Substitutions in a minibinder against an SCP2 domain-containing protein

The binder covers a mostly helical surface near the N-terminus of an SCP2 domain-containing protein from a Candidatus Helarchaeota archaeon, along with a neighbouring patch from later in the chain. This surface combines hydrophobic side chains with polar and charged ones, including several glutamates. The binder has 63 residues and meets it with two helices.

Target sequence: MKTEIEIIGEMLFATYYSKEKEERDKLTEDWNRTFLITIKEQGTLIVSIIDGEISIKVIEEGEEKPEVDFEMEADVETLTKFTVYSSYGIKDWFKRFGNILRRKVKFKPFRKIRDVIRMARIMGV

Starting binder: MSKRERKRRLREKHGNSTAAAVELIRALRSGKGVEEADRRFQEAKRSLQELLELIEAERAAEQ

A model of the two together, with the target as the first chain:
Amino acid sequence: MKTEIEIIGEMLFATYYSKEKEERDKLTEDWNRTFLITIKEQGTLIVSIIDGEISIKVIEEGEEKPEVDFEMEADVETLTKFTVYSSYGIKDWFKRFGNILRRKVKFKPFRKIRDVIRMARIMGV
Amino acid sequence: MSKRERKRRLREKHGNSTAAAVELIRALRSGKGVEEADRRFQEAKRSLQELLELIEAERAAEQ
Repeated sequence: MKTEIEIIGEMLFATYYSKEKEERDKLTEDWNRTFLITIKEQGTLIVSIIDGEISIKVIEEGEEKPEVDFEMEADVETLTKFTVYSSYGIKDWFKRFGNILRRKVKFKPFRKIRDVIRMARIMGV
Repeated sequence: MSKRERKRRLREKHGNSTAAAVELIRALRSGKGVEEADRRFQEAKRSLQELLELIEAERAAEQ
């Protein structure tokens, strides 16, 4: 039986590929990144987006965390909300995303906020 | 299939997949209905994948 973190990883994967290839290629142009998503009390996903293709894996307990471009942490509720926000228009996007990011998402290093915002757009937020 | 219809179907299948994932997480937390929720999640993912494959096949045929 799959764990919650595995289900969340599958949800994120499906969200990315629910975009058409043209859109994925545009969003990920010249943007190759590897990052961690830590889900409170559930575990950590390592995510790579390389040449417009996504790979998502669960980091097992005791496994050494690799060097990554950035890290973020959120709870399950926040991540599920990000995946359904595709219905928002562009003019409301920063209001909704900015508020949620500031209140419900931790990330580091702080200098990588532009990468976190790009990731949020790529992943359906 | 038209671009508008393609976008509509993708949104529908993605929404179904996301909703099923949420329900599976709820089932795991409650310990009730886990097997049925998992079945529905796998079905929703398969349905989305089938649509994506159809879209890719149509794109390839246009080339």

All structures and binding outcomes here are predictions, untested by experiment. Each mutant is compared with the parent, the best design so far, and a substitution is carried forward only where stated.

1. Binder His14, in the first helix, hydrogen-bonds to target Thr15 and rests against both Thr15 and Ser18. Would His14 to Leu strengthen the binder's grip? Result: No, the predicted grip is far weaker. The mutant has no reliable placement on the target. Leucine cannot form the hydrogen bond, which probably helps anchor this helix.

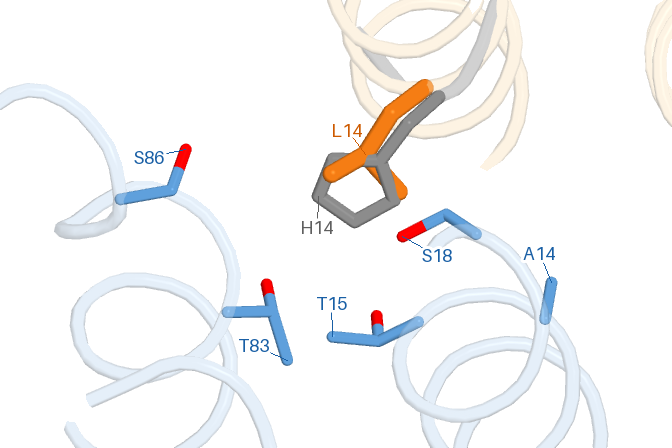
His14 to Leu is overlaid on the parent's pose, with the old side chain gray, the new one orange and target residues, including Thr15 and Ser18, blue. These views use one predicted model apiece and draw its polar contacts as dashes; some don't hold up in repeat predictions, and the text doesn't count them.

2. Binder Lys45, in the second helix, forms a salt bridge with target Glu10 and lies near the like-charged target Lys2. Does Lys45 to Pro render the binder less effective? Result: Yes, it is predicted to be much less effective. No dependable binding mode emerges. Proline removes the positive charge and tends to break helices, and either effect could be responsible.

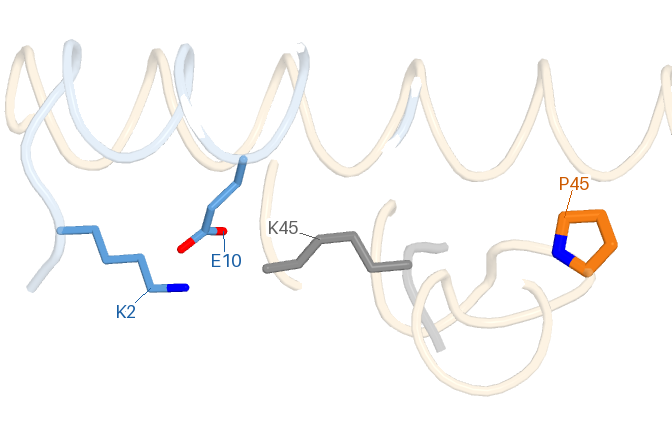
Lys45 to Pro is overlaid on the parent's pose beside target Lys2 and Glu10.

3. Binder Val34, in the second helix, contacts target Met1. Should Val34 to Ala go into the affinity-maturation round? Result: No; it seems to undermine predicted binding. The binder's position becomes uncertain, perhaps because alanine is too short to maintain hydrophobic contact with the methionine.

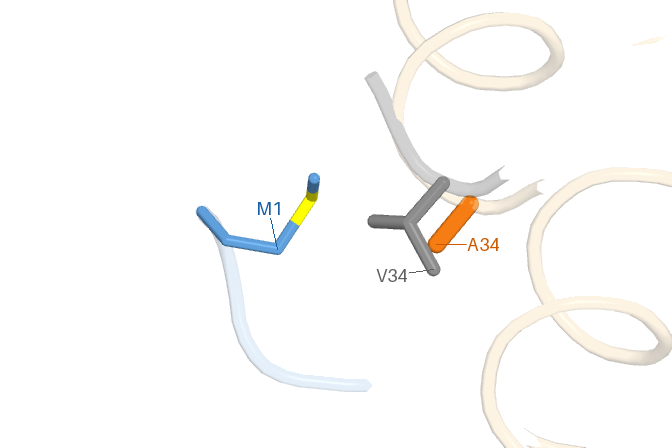
Val34 to Ala is shown with target Met1.

4. Binder Ala21, in the first helix, lies against target Met11. Which direction does binding move with Ala21 to Phe? Result: Sharply downward, in the prediction. The mutant finds no convincing fit. Where a lone methyl group already reaches the target, there is probably no room for an aromatic ring.

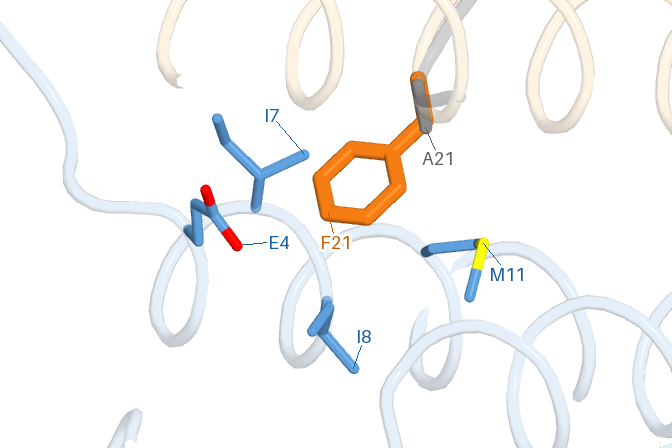
Ala21 to Phe is overlaid on the parent's pose near target Ile7, Ile8 and Met11.

5. Binder Leu24, in the first helix, makes hydrophobic contact with target Ile7. Does the Leu24 to Ile mutant bind the target more tightly than the parent? Result: No; computed binding is far weaker. The complex cannot be placed with confidence. These side chains are equal in size, so shape is the likely cause: isoleucine branches next to the backbone and may reach the target less well.

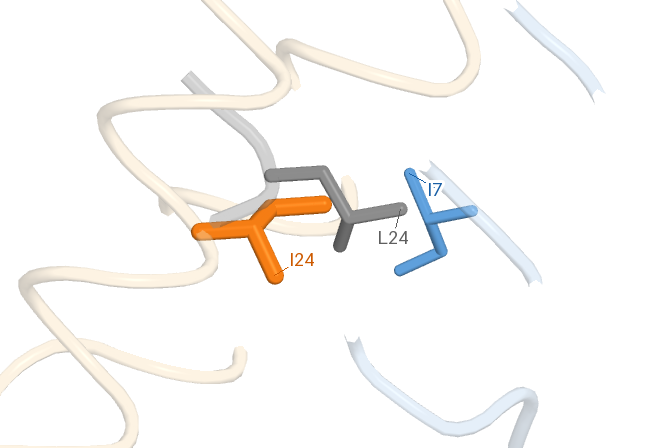
Leu24 to Ile is shown with target Ile7.

6. Binder Thr18, in the first helix, sits against target Met11 and Val84. Would Thr18 to Phe strengthen the hold on the target? Result: No, it greatly weakens the modelled hold. No trustworthy arrangement results. Threonine touches two separate stretches of the target chain, and a ring may be too bulky to fit between them.

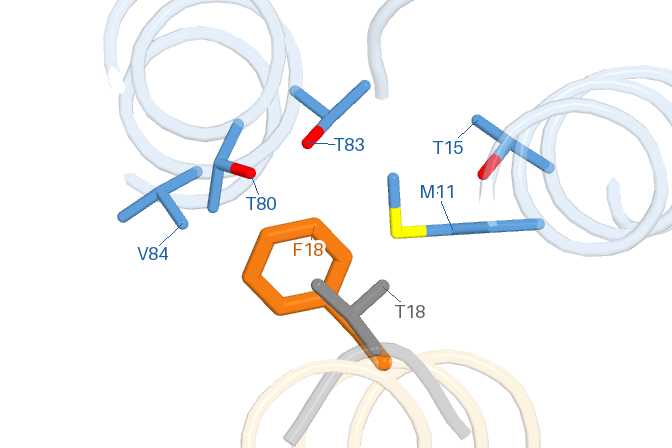
Thr18 to Phe appears among target Met11, Thr15, Thr83 and Val84.

7. Binder Ala21 presents just a methyl group to target Met11. Does Ala21 to Trp make the binder less effective? Result: Yes, far less effective by prediction. The binding mode is again unresolved. Together with the phenylalanine mutant, this suggests that a large side chain here holds the binder's helix away from the target.

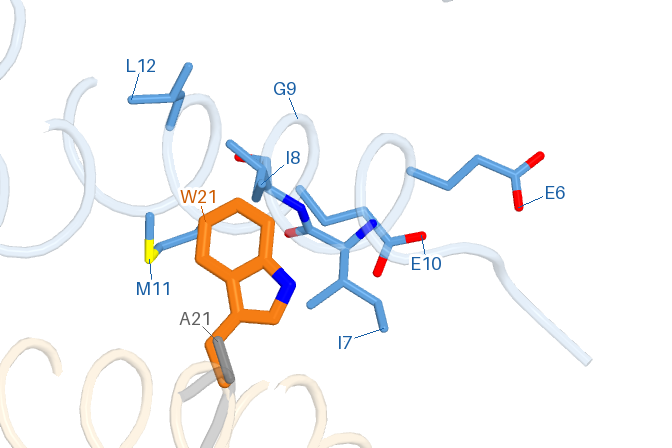
Ala21 to Trp is overlaid on the parent's pose near target Ile7, Ile8, Glu10 and Met11.

8. Binder Glu56, late in the second helix, has no lasting contact with the target. Should Glu56 to Met go forward into affinity maturation? Result: No; it appears to undermine predicted binding severely. The mutant lacks a well-defined position on the target, and the contacts do not explain why.

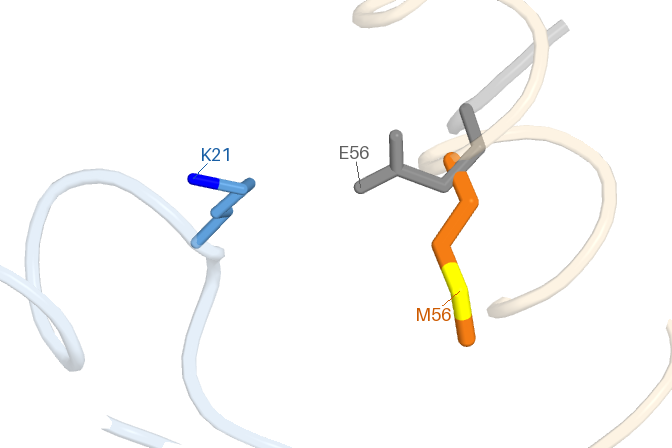
Glu56 to Met is overlaid on the parent's pose with target Lys21.

9. Binder Thr18 offers a small, polar side chain to target Met11 and Val84. Which way does binding move with Thr18 to Leu? Result: Steeply downward, as computed. No reliable complex emerges. Leucine and phenylalanine are both larger than threonine and both lack its hydroxyl, so crowding or lost polarity could account for both outcomes.

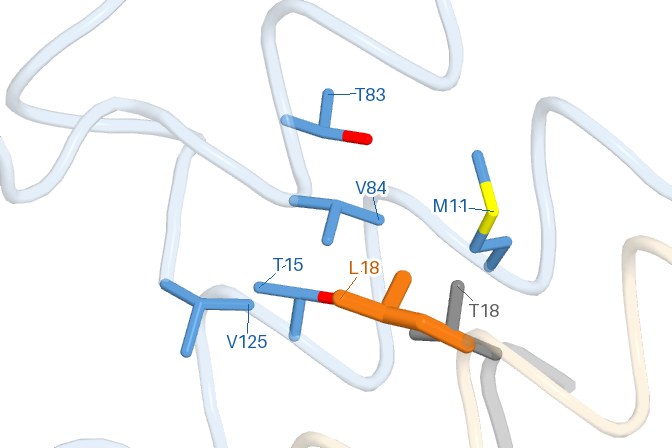
Thr18 to Leu appears among target Met11, Thr15, Thr83 and Val84.

10. Binder Arg59, near the end of the second helix, makes no persistent target contact. Does the Arg59 to Ser mutant bind more tightly than the parent? Result: No; predicted binding is weaker. Serine makes no persistent contact either, so direct interactions offer no explanation. Its lower preference for helices may play a part.

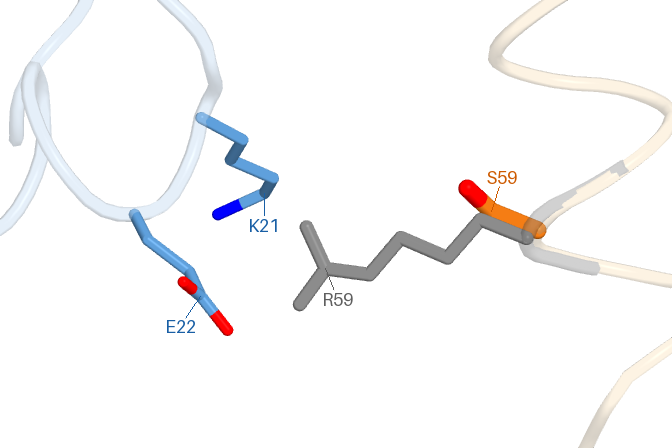
Arg59 to Ser is shown with target Lys21 and Glu22.

11. Binder Leu10, in the first helix, leans on Glu20 in a target loop. Would Leu10 to Phe strengthen the grip? Result: No, the expected grip is much weaker. The mutant's placement is uncertain. A rigid, flat ring may fit poorly where leucine meets the loop, although both side chains are hydrophobic.

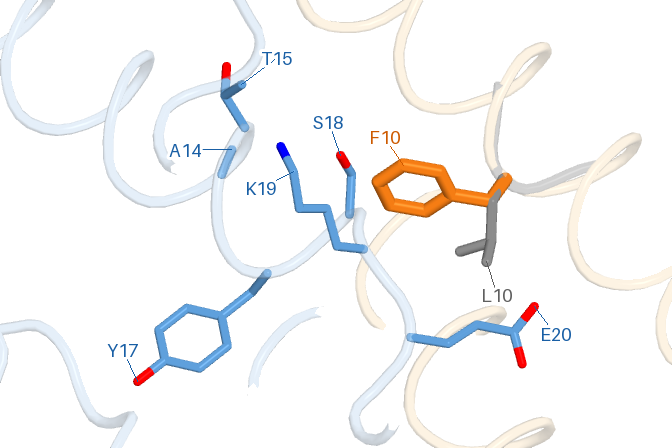
Leu10 to Phe is overlaid on the parent's pose near target Tyr17, Ser18 and Glu20.

12. Binder Val22, in the first helix, touches target Thr80. Does Val22 to Tyr render the binder less effective? Result: No; it is predicted to be about equally effective. Tyrosine touches the same threonine and gains no new partner, suggesting that there is room here but little reward for filling it. The parent keeps valine.

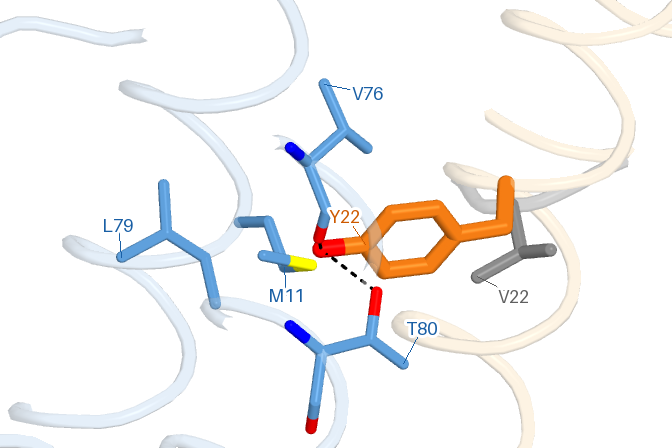
Val22 to Tyr appears with target Met11, Val76, Leu79 and Thr80.

13. Binder Gln42, in the second helix, only grazes target Lys2. Should Gln42 to Glu go into the affinity-maturation round? Result: Yes; it seems to boost predicted binding. Glutamate adds a negative charge with little change in shape and forms a salt bridge with that lysine. The attraction apparently outweighs repulsion from nearby target Glu10. This mutant becomes the parent.

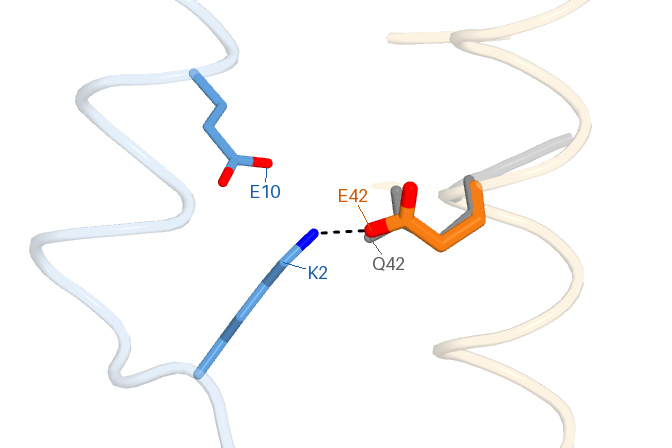
Gln42 to Glu is shown with target Lys2 and Glu10.

14. Binder Arg11, in the first helix, brushes target Ser87. Which direction does binding take with Arg11 to Tyr? Result: Downward, according to the prediction. Tyrosine makes only glancing contact with target Val84 and Ser87. These faint contacts explain little, though losing a positive charge near a glutamate-rich surface may matter.

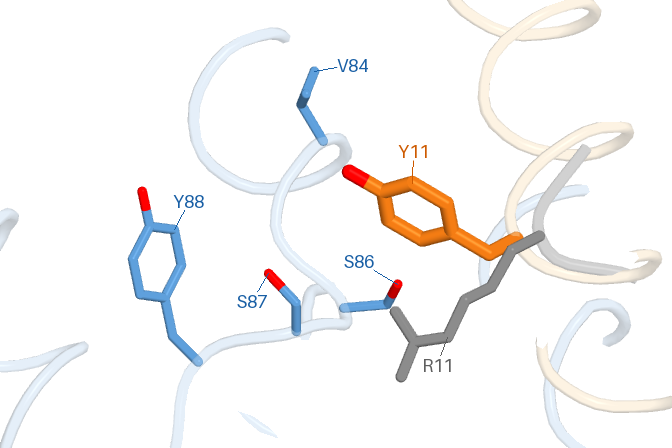
Arg11 to Tyr appears with target Val84, Ser86, Ser87 and Tyr88.

15. Binder Leu24 still rests against target Ile7. Does the Leu24 to Tyr mutant bind more tightly than the parent? Result: Yes, it is predicted to bind far more tightly. Tyrosine keeps the Ile7 contact, lies against target Lys2 and hydrogen-bonds to that residue's backbone. Binder Leu28 also gains contact with target Thr3 and Glu4, and binder Phe41 with target Lys2. Unlike isoleucine, tyrosine has the reach and the hydroxyl to engage the target's N-terminal loop, which probably draws the surfaces together. Tyr24 joins Glu42 in the parent.

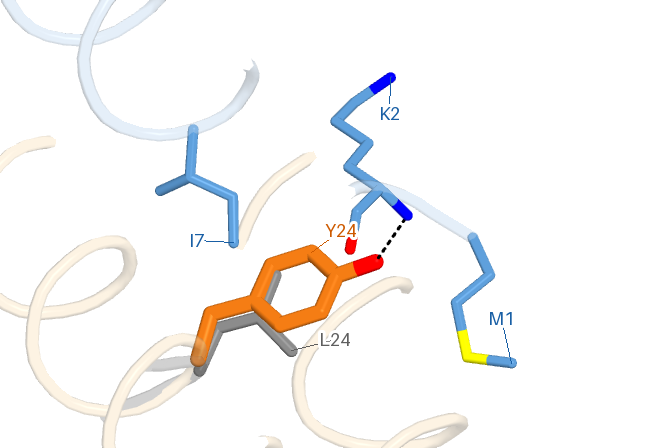
Leu24 to Tyr is shown with target Met1, Lys2 and Ile7.

16. Binder Phe41, in the second helix, now contacts target Lys2, Ile7 and Glu10. Would Phe41 to Tyr strengthen the grip? Result: Yes, it strengthens modelled binding. The ring keeps its partners and adds a hydrogen bond to target Glu10, the likely source of the gain. Elsewhere, binder Arg11 meets target Tyr85, and binder His14 touches target Ala14 and hydrogen-bonds to Tyr85. Binder Glu42 is no longer close to target Glu10, while binder Leu10 and Leu48 lose contact with target Glu20 and Ala14, respectively. Tyr41 is carried forward.

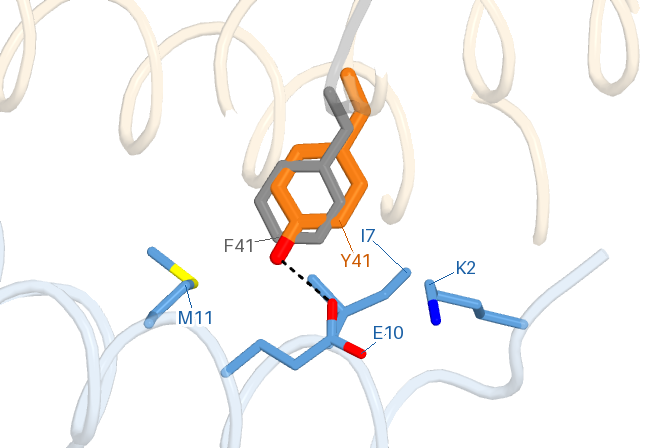
Phe41 to Tyr appears among target Lys2, Ile7, Glu10 and Met11.

17. Binder Tyr41 lies against target Lys2, Ile7 and Glu10, hydrogen-bonding to the glutamate. Does Tyr41 to Glu render the binder less effective? Result: Yes, much less effective in the prediction. The binder shifts, and Glu41 instead touches and hydrogen-bonds to target Thr3. Binder Leu48 moves onto target Ile7, Glu10 and Met11, while binder Arg6 loses its salt bridge to target Glu20 and binder Arg11 leaves target Tyr85. Removing the ring and placing a negative charge near target Glu10 probably both contribute.

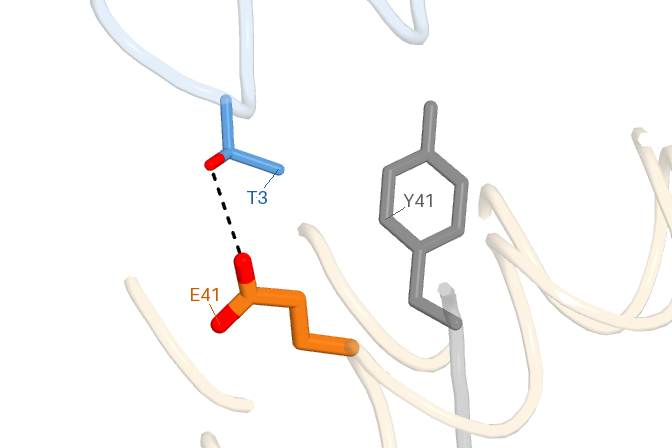
Tyr41 to Glu is shown with target Thr3, the parent overlaid on the mutant's pose.

18. Binder Arg29, in the first helix, rests on target Glu4 and forms salt bridges with it and target Glu77. Should Arg29 to Gln go into the affinity-maturation round? Result: Optional; predicted binding seems unaffected. Glutamine stays against Glu4 and hydrogen-bonds to it, while binder Asp38 gains contact with target Met1. These interactions may offset the lost salt bridges. The parent keeps arginine.

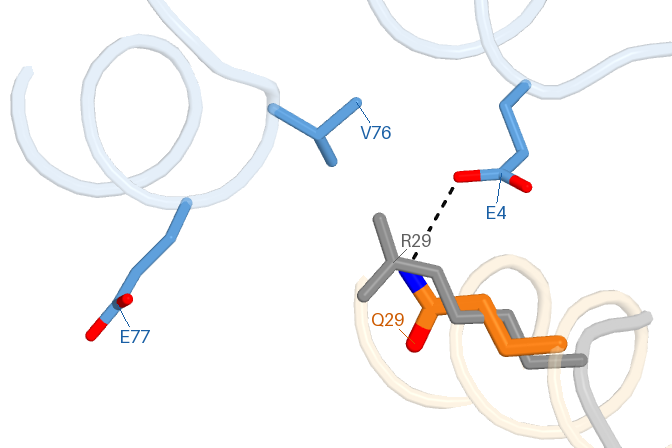
Arg29 to Gln is shown with target Glu4, Val76 and Glu77.

The best design combines Gln42 to Glu, Leu24 to Tyr and Phe41 to Tyr. Its interface is modelled with confidence, and it is predicted to bind far better than the starting binder.

Final binder: MSKRERKRRLREKHGNSTAAAVEYIRALRSGKGVEEADRRYEEAKRSLQELLELIEAERAAEQ

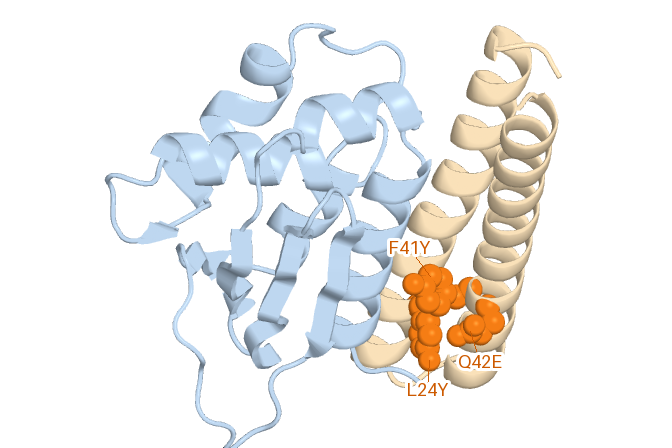
The final complex has the target in pale blue and the binder in pale orange, with side chains that differ from the start as orange spheres.

On this target, the predictions favor a binder that covers hydrophobic Ile7 and Met11 while pairing with the polar groups around them. Tyrosines at binder positions 24 and 41 do both jobs: each contacts target Ile7, with the first hydrogen-bonding to the backbone of target Lys2 and the second to target Glu10. Complementary charges complete this patch, binder Glu42 pairing with target Lys2 and binder Lys45 with target Glu10.

Along the binder's first helix, the predictions favor small side chains facing target Met11, namely Thr18 and Ala21, together with a hydrogen-bonding His14 at target Thr15. They also prefer binder Leu10, Arg11, Val34, Glu56 and Arg59 to the single alternative tried at each, though not always for a clear reason. Binder position 22 tolerates tyrosine and position 29 glutamine. The binder changes they disfavor most include bulky hydrophobic residues at 18 or 21, phenylalanine at 10, leucine at 14, isoleucine at 24, glutamate at 41, proline at 45 and methionine at 56.